Client: I have a nanobody designed against translation machinery-associated protein 16 from Agaricomycetes. How does it sit?

Target: MAPASTSKAAAATKKVKKEKLFHPASRKAGQLARHALRKGKLVDLYGFFYHAVPEEGVLTLEELHHIISDVWLTRFDEELEAERSARRKGRPKSAKEMKLEELKLREAEIYRTGMEVIDLTHPPTVELFRRWDQKEVAFIQLLRFIRIFSTDPQLALVSRPGKHLSITVPPPVPDDAMDLAEENEIKFA

Starting nanobody: QVQLQESGGGLVQAGGSLRLSCAASRSRLYGYTVNWYRQPPGMQRELVATISVSFQTKYADSVKGRFTISRDRARNTVYLQMNSLKPEDTGVYYCNAIDLFRARFGADDYWGQGTQVTVSS

Predicted starting complex, target first:
């Protein structure tokens, strides 16, 4: 038989094992799947910003708001319109249409009340962000984050100052440099 | 699928102006980094202008001060305003769009079919 070899193949007639019936393992797997999906959504968000930063320099706060409001938050608008256009007259909204509408409302509310984002206006953070492998979220958690608001676009509150040494340690200013700065002020000025 | 359509090319006297348009159907161009390239007769395609999703622009040295790339959100269009045209600006101009959501997966760019610009002396 080609099924082993076959092998397209083999897979298709394969035993679809009904141990997929097992409740305890299924429940554990479901929890792990939800965690993986949440992590994947974060990677998609950070991946979007990774490709949105310029080759050199940083974004202004205005540019960051524009990317969020005009690009990120609208990313499903075409798909939502396709669902609306495909719905036959008199039919209720599809589950997908309702899900996309709910997501858009939720994301708009987060943006209105304080969206936490990587501080793409902060040069050391952007330099580090360019080095991200686009997979490992743990690296992103070391970066500086700000909370920004659609209702007050001039406001940016530091929500995470950043844990990476390139952010937390200023250019070498040893303890004697603080004393030296006082001496230097006397000495040089 | 995003499809790009350039327009606005033609024959113009040196010193004149043209405005090229790059329109997209069924997709929002301001979610893309958009480039204008040109291919002069018998030469390789070269980058002319870029506009990023963050409104940052870059220009080839040969066109700085004469060309301006811009977006029109309402019309879902990117423009290349070309002023003070010279015969060396002659070529086929192509619009190129880079999909930010797909770039992380190695996805290809989108290209228009091109529009001819001819600058006579």
């Amino acid at each position: 038989m080609a099924p082993a070899s076959t092998s397209k193949a083999a897979a298709a007639t394969k035993k679809v094992k009904k141990e997929k019936l097992f409740h305890p393992a299924s429940r554990k797997a479901g929890q792990l799947a939800r965690h993986a999906l949440r992590k994947g959504k974060l990677v998609d968000l950070y991946g979007f910003f990774y490709h949105a930063v310029p080759e050199e320099g940083v974004l202004t706060l205005e540019e960051l708001h524009h990317i969020i409001s005009d690009v990120w938050l609208t990313r499903f608008d075409e798909e939502l319109e396709a669902e609306r256009s495909a719905r036959r007259k008199g039919r209720p909204k599809s589950a997908k249409e309702m899900k996309l509408e709910e997501l858009k409302l939720r994301e708009a509310e987060i943006y209105r009340t304080g969206m936490e984002v990587i501080d793409l206006t902060h040069p050391p953070t952007v330099e580090l962000f360019r080095r991200w492998d686009q997979k490992e979220v743990a690296f992103i958690q070391l970066l500086r984050f700000i909370r920004i608001f659609s209702t007050d676009p001039q406001l940016a509150l530091v929500s995470r100052p950043g844990k990476h040494l390139s952010i937390t340690v200023p250019p070498p200013v040893p303890d004697d440099a603080m004393d030296l700065a006082e001496e230097n002020e006397i000495k040089f000025a | 699928q995003v499809q790009l359509q350039e327009s606005g090319g033609g024959l113009v006297q040196a010193g004149g102006s043209l405005r090229l348009s790059c329109a997209a159907s069924r997709s929002r161009l301001y979610g893309y980094t958009v480039n204008w390239y040109r291919q002069p007769p018998g030469m390789q395609r070269e980058l002319v202008a870029t506009i990023s999703v963050s409104f940052q622009t870059k220009y080839a040295d040969s066109v700085k001060g004469r060309f301006t790339i811009s977006r029109d959100r309402a019309r879902n269009t990117v423009y290349l305003q070309m002023n003070s045209l010279k015969p060396e600006d002659t070529g086929v101009y192509y619009c190129n769009a880079i999909d930010l959501f797909r770039a992380r997966f190695g996805a290809d760019d989108y290209w228009g079919q091109g529009t001819q610009v001819t600058v006579s002396s």

Consultant: All structures and effects here are predictions; none comes from a binding measurement. Numbering is sequential along each chain, with no antibody scheme.

The nanobody covers a mostly helical patch. In CDR3, its L100 and F101 lie against the target's F48, with F101 also reaching W72 and R75. CDR2 meets the target's A52, P54, E55 and H66, while CDR1 meets the acidic D70, D77 and E78. The nanobody's framework R73 also forms a salt bridge with that D70.

Client: What does the swap R104->P do in the nanobody's CDR3?

Consultant: The arginine rests against the target's V43 and G47, forms a salt bridge with D44 and hydrogen-bonds to the Q134 backbone. Proline is predicted to weaken binding. The complex has no reliable placement, so new contacts can't be described. Proline's ring restricts the backbone, which may disturb the loop here.

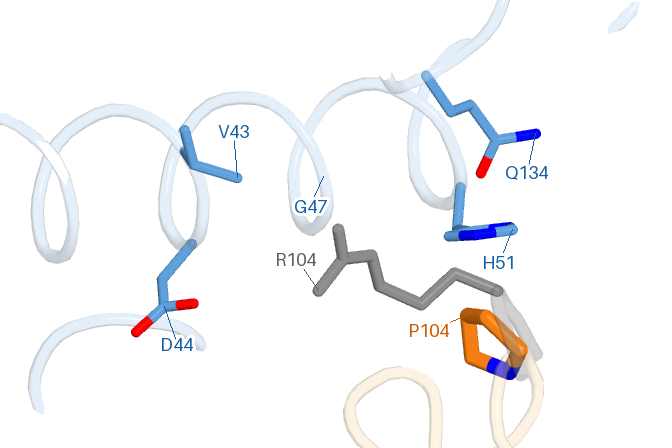
R104->P near the target's V43, D44, G47, H51 and Q134, with the old side chain gray, the new one orange and target residues blue. These views use one predicted model apiece and draw its polar contacts as dashes; the text follows the consensus of the predictions, so the two can differ.

Client: And next door, A103->I?

Consultant: The alanine touches the target's H51. Isoleucine comes out ahead in the prediction and joins the running best. Its partner is still H51, so the contacts don't explain the gain.

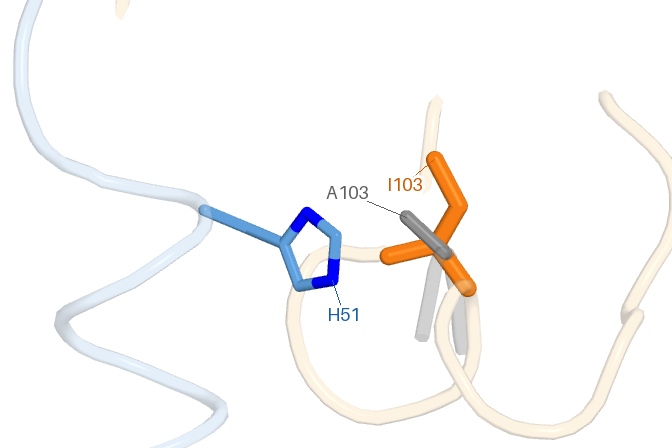
A103->I beside the target's H51.

Client: What about T33->N in CDR1?

Consultant: The threonine has no consistent contact with the target. This is a predicted gain, and N33 is kept. It only grazes the target's H51. Its amide may suit the edge of that site, but such light contact is thin evidence.

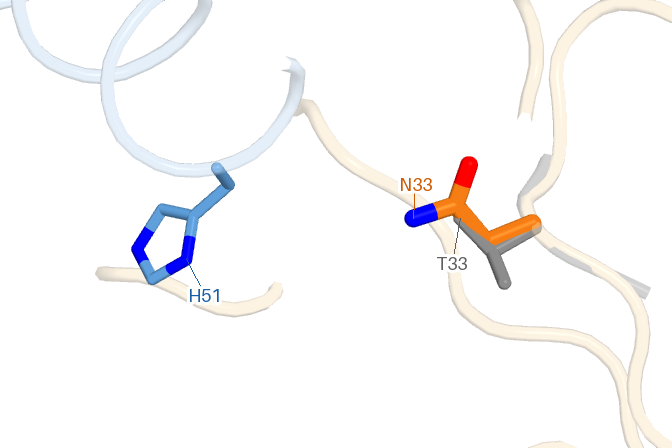
T33->N near the target's H51.

Client: How does S52->Y fare in CDR2?

Consultant: The serine makes no lasting contact with the target. Tyrosine is predicted to boost binding greatly and is carried forward. It lies against the target's P54, and the nanobody's N33 gains a hydrogen bond to the target's H51 backbone. Aromatic rings pair well with proline, so Y52 probably covers surface that serine cannot reach.

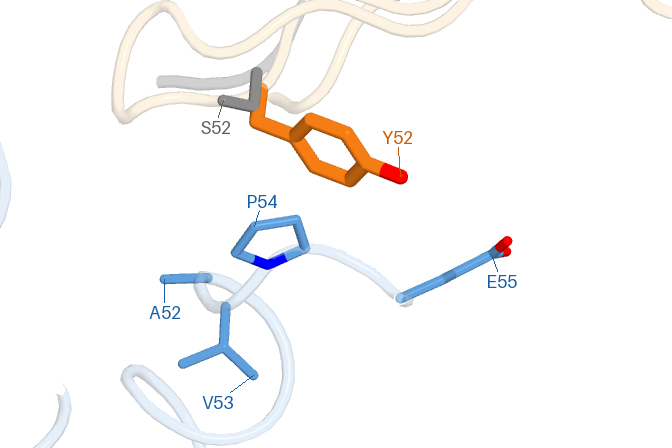
S52->Y with the target's A52, V53, P54 and E55.

Client: Back in CDR3, F105->T?

Consultant: The phenylalanine just brushes the target's D44. Predicted binding is essentially unchanged, so the running best keeps F105. Threonine makes no regular contact, suggesting the ring adds little to the interface.

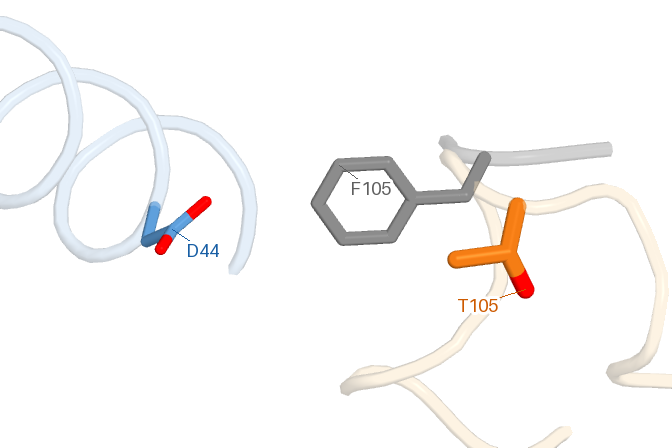
F105->T near the target's D44.

Client: Next is S54->L in CDR2.

Consultant: In the running best, the serine sits against the target's I67. Leucine is a large predicted loss and is dropped. It touches the target's L59, E63 and I67, but the nanobody's Q56 loses its contact with E63 and its hydrogen bond to the target's V58 backbone. The added bulk probably crowds that neighbor out of place.

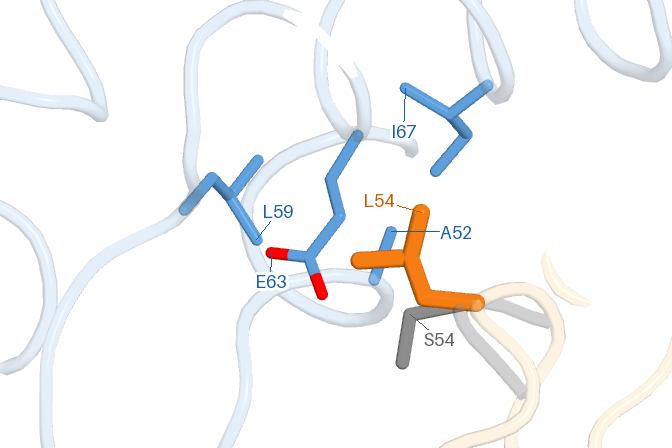
S54->L with the target's A52, L59, E63 and I67, the old binder laid onto the new pose.

Client: What happens with L100->W in CDR3?

Consultant: The leucine nestles among the target's F48, H51 and A52. Tryptophan is predicted to diminish binding, so L100 stays. The new ring meets the target's F48, H51, W72 and R75, and the nanobody shifts. Its Y52 picks up the target's V53, but its F101 loses F48 and V71, and its Y30 loses D70. Tryptophan seems to compete for space that F101 already uses.

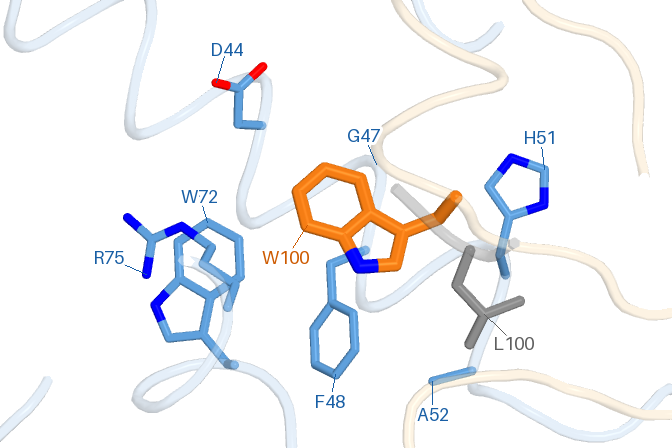
L100->W among the target's D44, G47, F48, H51, A52, W72 and R75.

Client: Suppose the nanobody takes Y52->F.

Consultant: The tyrosine leans on the target's P54. Phenylalanine comes out behind in the prediction and isn't kept. It still touches P54. The missing hydroxyl is the only chemical difference, so that group appears to matter, although no contact shows why.

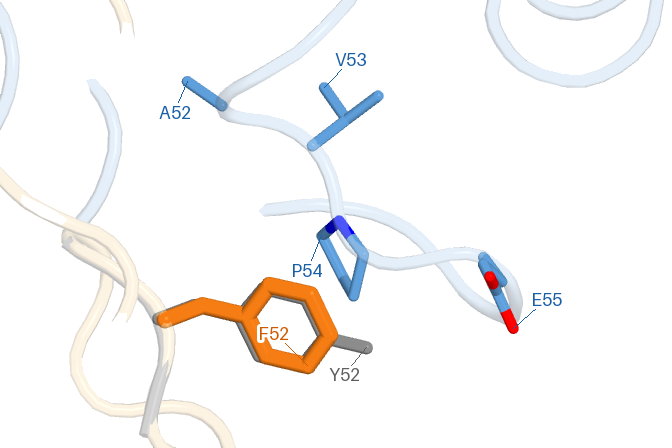
Y52->F with the target's A52, V53, P54 and E55.

Client: And Y52->E?

Consultant: Again the starting point is tyrosine against the target's P54. The result is a predicted loss, and tyrosine remains. Glutamate reaches P54 too, but the nanobody's N33 loses its bond to the target's H51 backbone. Glutamate lacks a flat ring, and its charge may sit poorly near the target's E55.

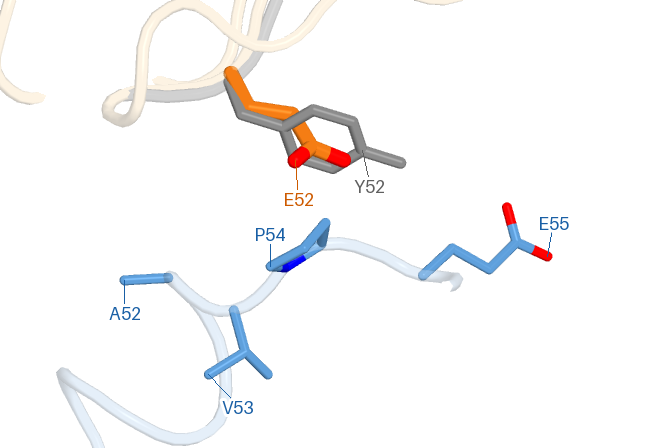
Y52->E with the target's A52, V53, P54 and E55.

Client: This step pairs Y30->H in CDR1 with F55->L in CDR2.

Consultant: The tyrosine touches the target's D70, and the phenylalanine its H66. Together the swaps leave predicted binding about level, and neither is adopted. H30 hydrogen-bonds to the D70 backbone, while L55 keeps the H66 contact. Both may be tolerated, or their effects may cancel.

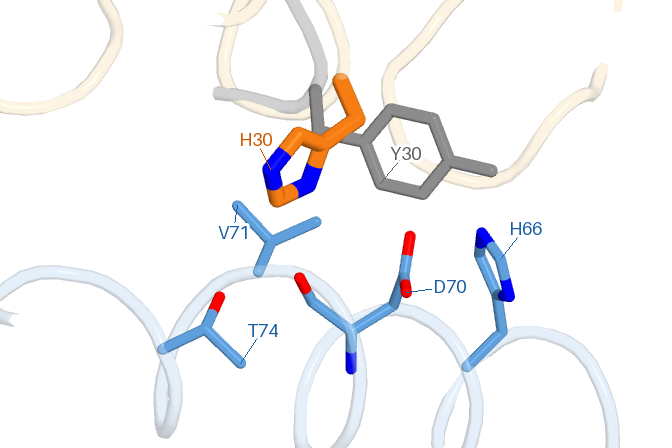
Y30->H with the target's H66, D70, V71 and T74.

Client: What about the nanobody's V53->L?

Consultant: That CDR2 valine fits against the target's A52 and I67. Leucine is predicted to weaken binding sharply, so valine stays. L53 contacts the target's F48, I67 and V71 and makes a backbone hydrogen bond with H66, but it leaves A52, and the nanobody's Y30 loses D70. The site probably needs valine's compact shape, and a longer hydrophobic side chain unsettles the fit.

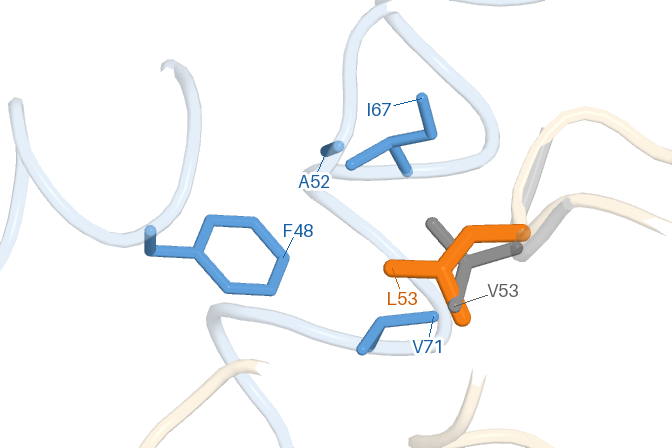
V53->L among the target's F48, A52, I67 and V71.

Client: How does R104->N turn out?

Consultant: In the running best, the arginine touches the target's V43 and pairs with D44. The prediction hardly moves, and R104 is retained. Asparagine instead rests on the target's G47 and hydrogen-bonds to H51. The salt bridge therefore looks replaceable, which suggests that proline's trouble here goes beyond losing the charge.

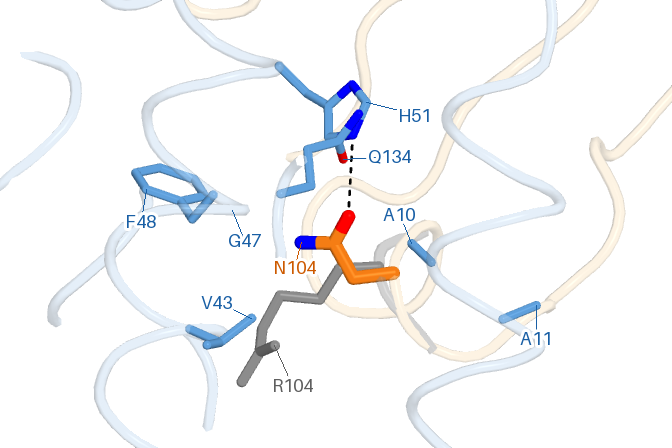
R104->N with the target's V43, G47, F48, H51 and Q134, the old binder laid onto the new pose.

Client: And I103->P?

Consultant: The isoleucine lies against the target's H51. There is no clear predicted change, so I103 stays. Proline has no persistent target contact and the nanobody shifts, its Y30 leaving the target's D70 and its R104 leaving V43. These losses don't account for the even result, and they caution against crediting isoleucine's earlier gain to H51 contact alone.

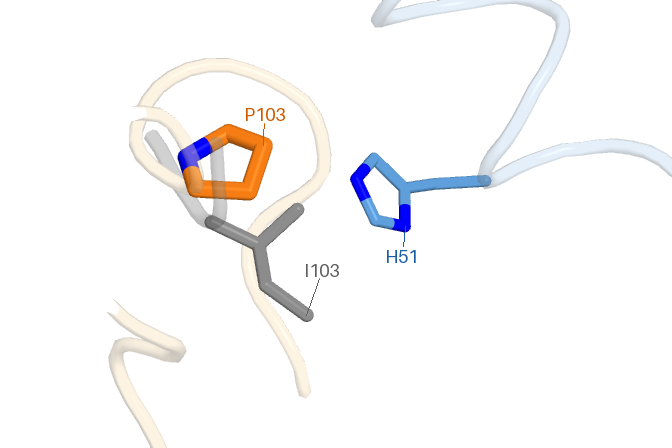
I103->P near the target's H51, the old binder laid onto the new pose.

Client: In CDR1, what does S27->N do?

Consultant: The serine hydrogen-bonds to the target's E78. Predicted binding holds about steady, and the running best keeps serine. Asparagine makes the same bond, and the nanobody's V53 adds contact with the target's V71. Either small hydrogen-bond donor seems to serve.

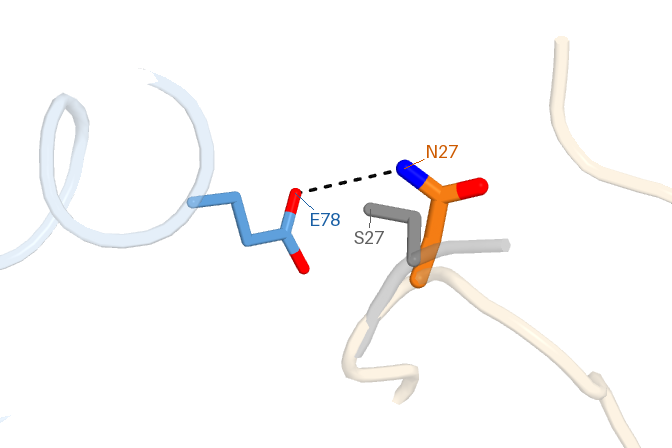
S27->N beside the target's E78, the old binder laid onto the new pose.

Client: What if R28->V in CDR1 comes with D109->N in CDR3?

Consultant: R28 has a backbone hydrogen bond with the target's E78, while D109 has no regular target partner. The pair is predicted to diminish binding and is set aside. Neither new residue holds a contact. The nanobody's S27 also loses its bond to E78, though its R26 gains a salt bridge there. That rearrangement may be the cost, but neither swap can be blamed alone.

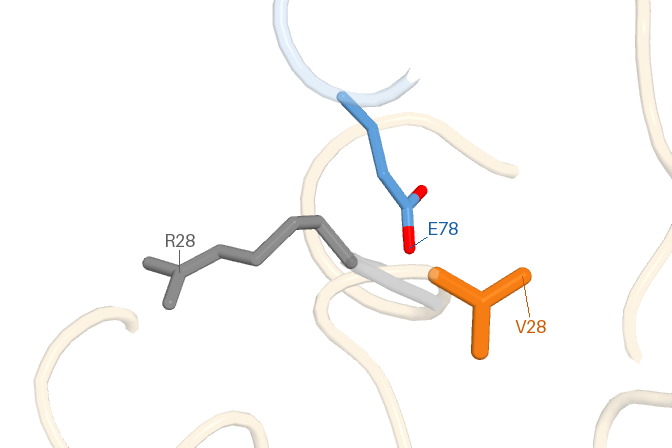
R28->V near the target's E78.

Client: And Y30->H together with G31->L, both in CDR1?

Consultant: The tyrosine rests against the target's D70, and the glycine only skims V71. The combination is predicted to strengthen binding, and both swaps enter the running best. H30 hydrogen-bonds to the D70 backbone, L31 settles against V71, and the nanobody's V53 reaches V71 too. Covering that hydrophobic valine is a plausible benefit, but neither swap appears on its own, so the credit belongs to the pair.

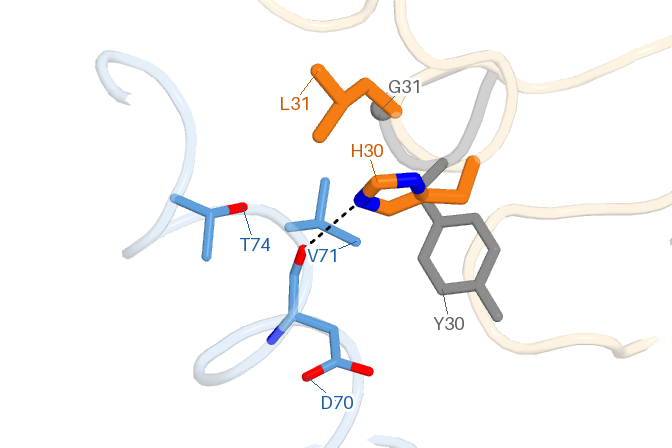
Y30->H and G31->L with the target's D70, V71 and T74, the old binder laid onto the new pose.

Client: What about Y52->R?

Consultant: The tyrosine still lies against the target's P54. Arginine comes out behind in the prediction, so Y52 stays. R52 touches P54 and hydrogen-bonds to the backbone of the target's H51 and V53, but the nanobody's own V53 loses the target's I67. Since phenylalanine and glutamate also reach P54, touching it seems insufficient. Tyrosine's ring and hydroxyl together probably give the better fit.

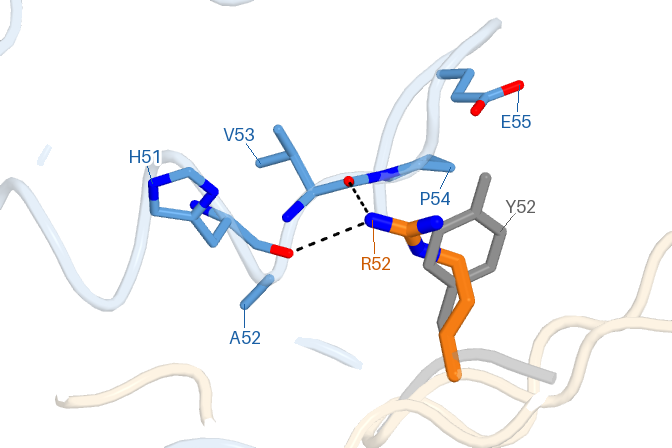
Y52->R with the target's H51, A52, V53, P54 and E55.

Client: Which design is best overall?

Consultant: The one carrying Y30->H, G31->L, T33->N, S52->Y and A103->I. It comes out far ahead of the start in the prediction, and its interface is modelled with confidence.

Final nanobody: QVQLQESGGGLVQAGGSLRLSCAASRSRLHLYNVNWYRQPPGMQRELVATIYVSFQTKYADSVKGRFTISRDRARNTVYLQMNSLKPEDTGVYYCNAIDLFRIRFGADDYWGQGTQVTVSS

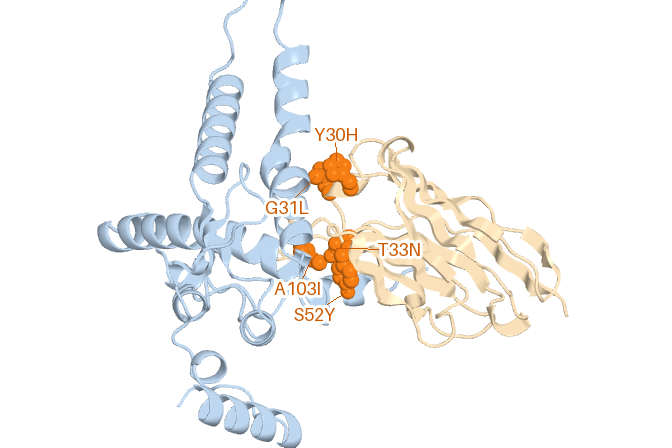
The whole final complex, with the target pale blue, the nanobody pale orange and side chains that differ from the start as orange spheres.

Client: So what does this target want from a binder?

Consultant: The predictions favor hydrophobic side chains of the right size over the target's F48, A52, I67 and V71, supplied by the nanobody's L31, V53, L100 and F101. They favor tyrosine at nanobody position 52, against the target's P54, and a small residue at 54, leaving Q56 room to reach the target's V58 and E63. Beside the target's H51, they favor asparagine at 33 and isoleucine over alanine at 103.

Polar contacts surround this core. The nanobody's S27 and R28 meet the target's E78, its H30 and R73 meet D70, its K58 meets E55, and its R104 meets D44. Positions 27, 104 and 105 each accept a polar replacement with little predicted effect.

The predictions argue against proline at 104, phenylalanine, glutamate or arginine at 52, and the pairing of valine at 28 with asparagine at 109. They also disfavor extra bulk at 53, 54 and 100, where larger side chains find new target partners while their neighbors lose existing ones.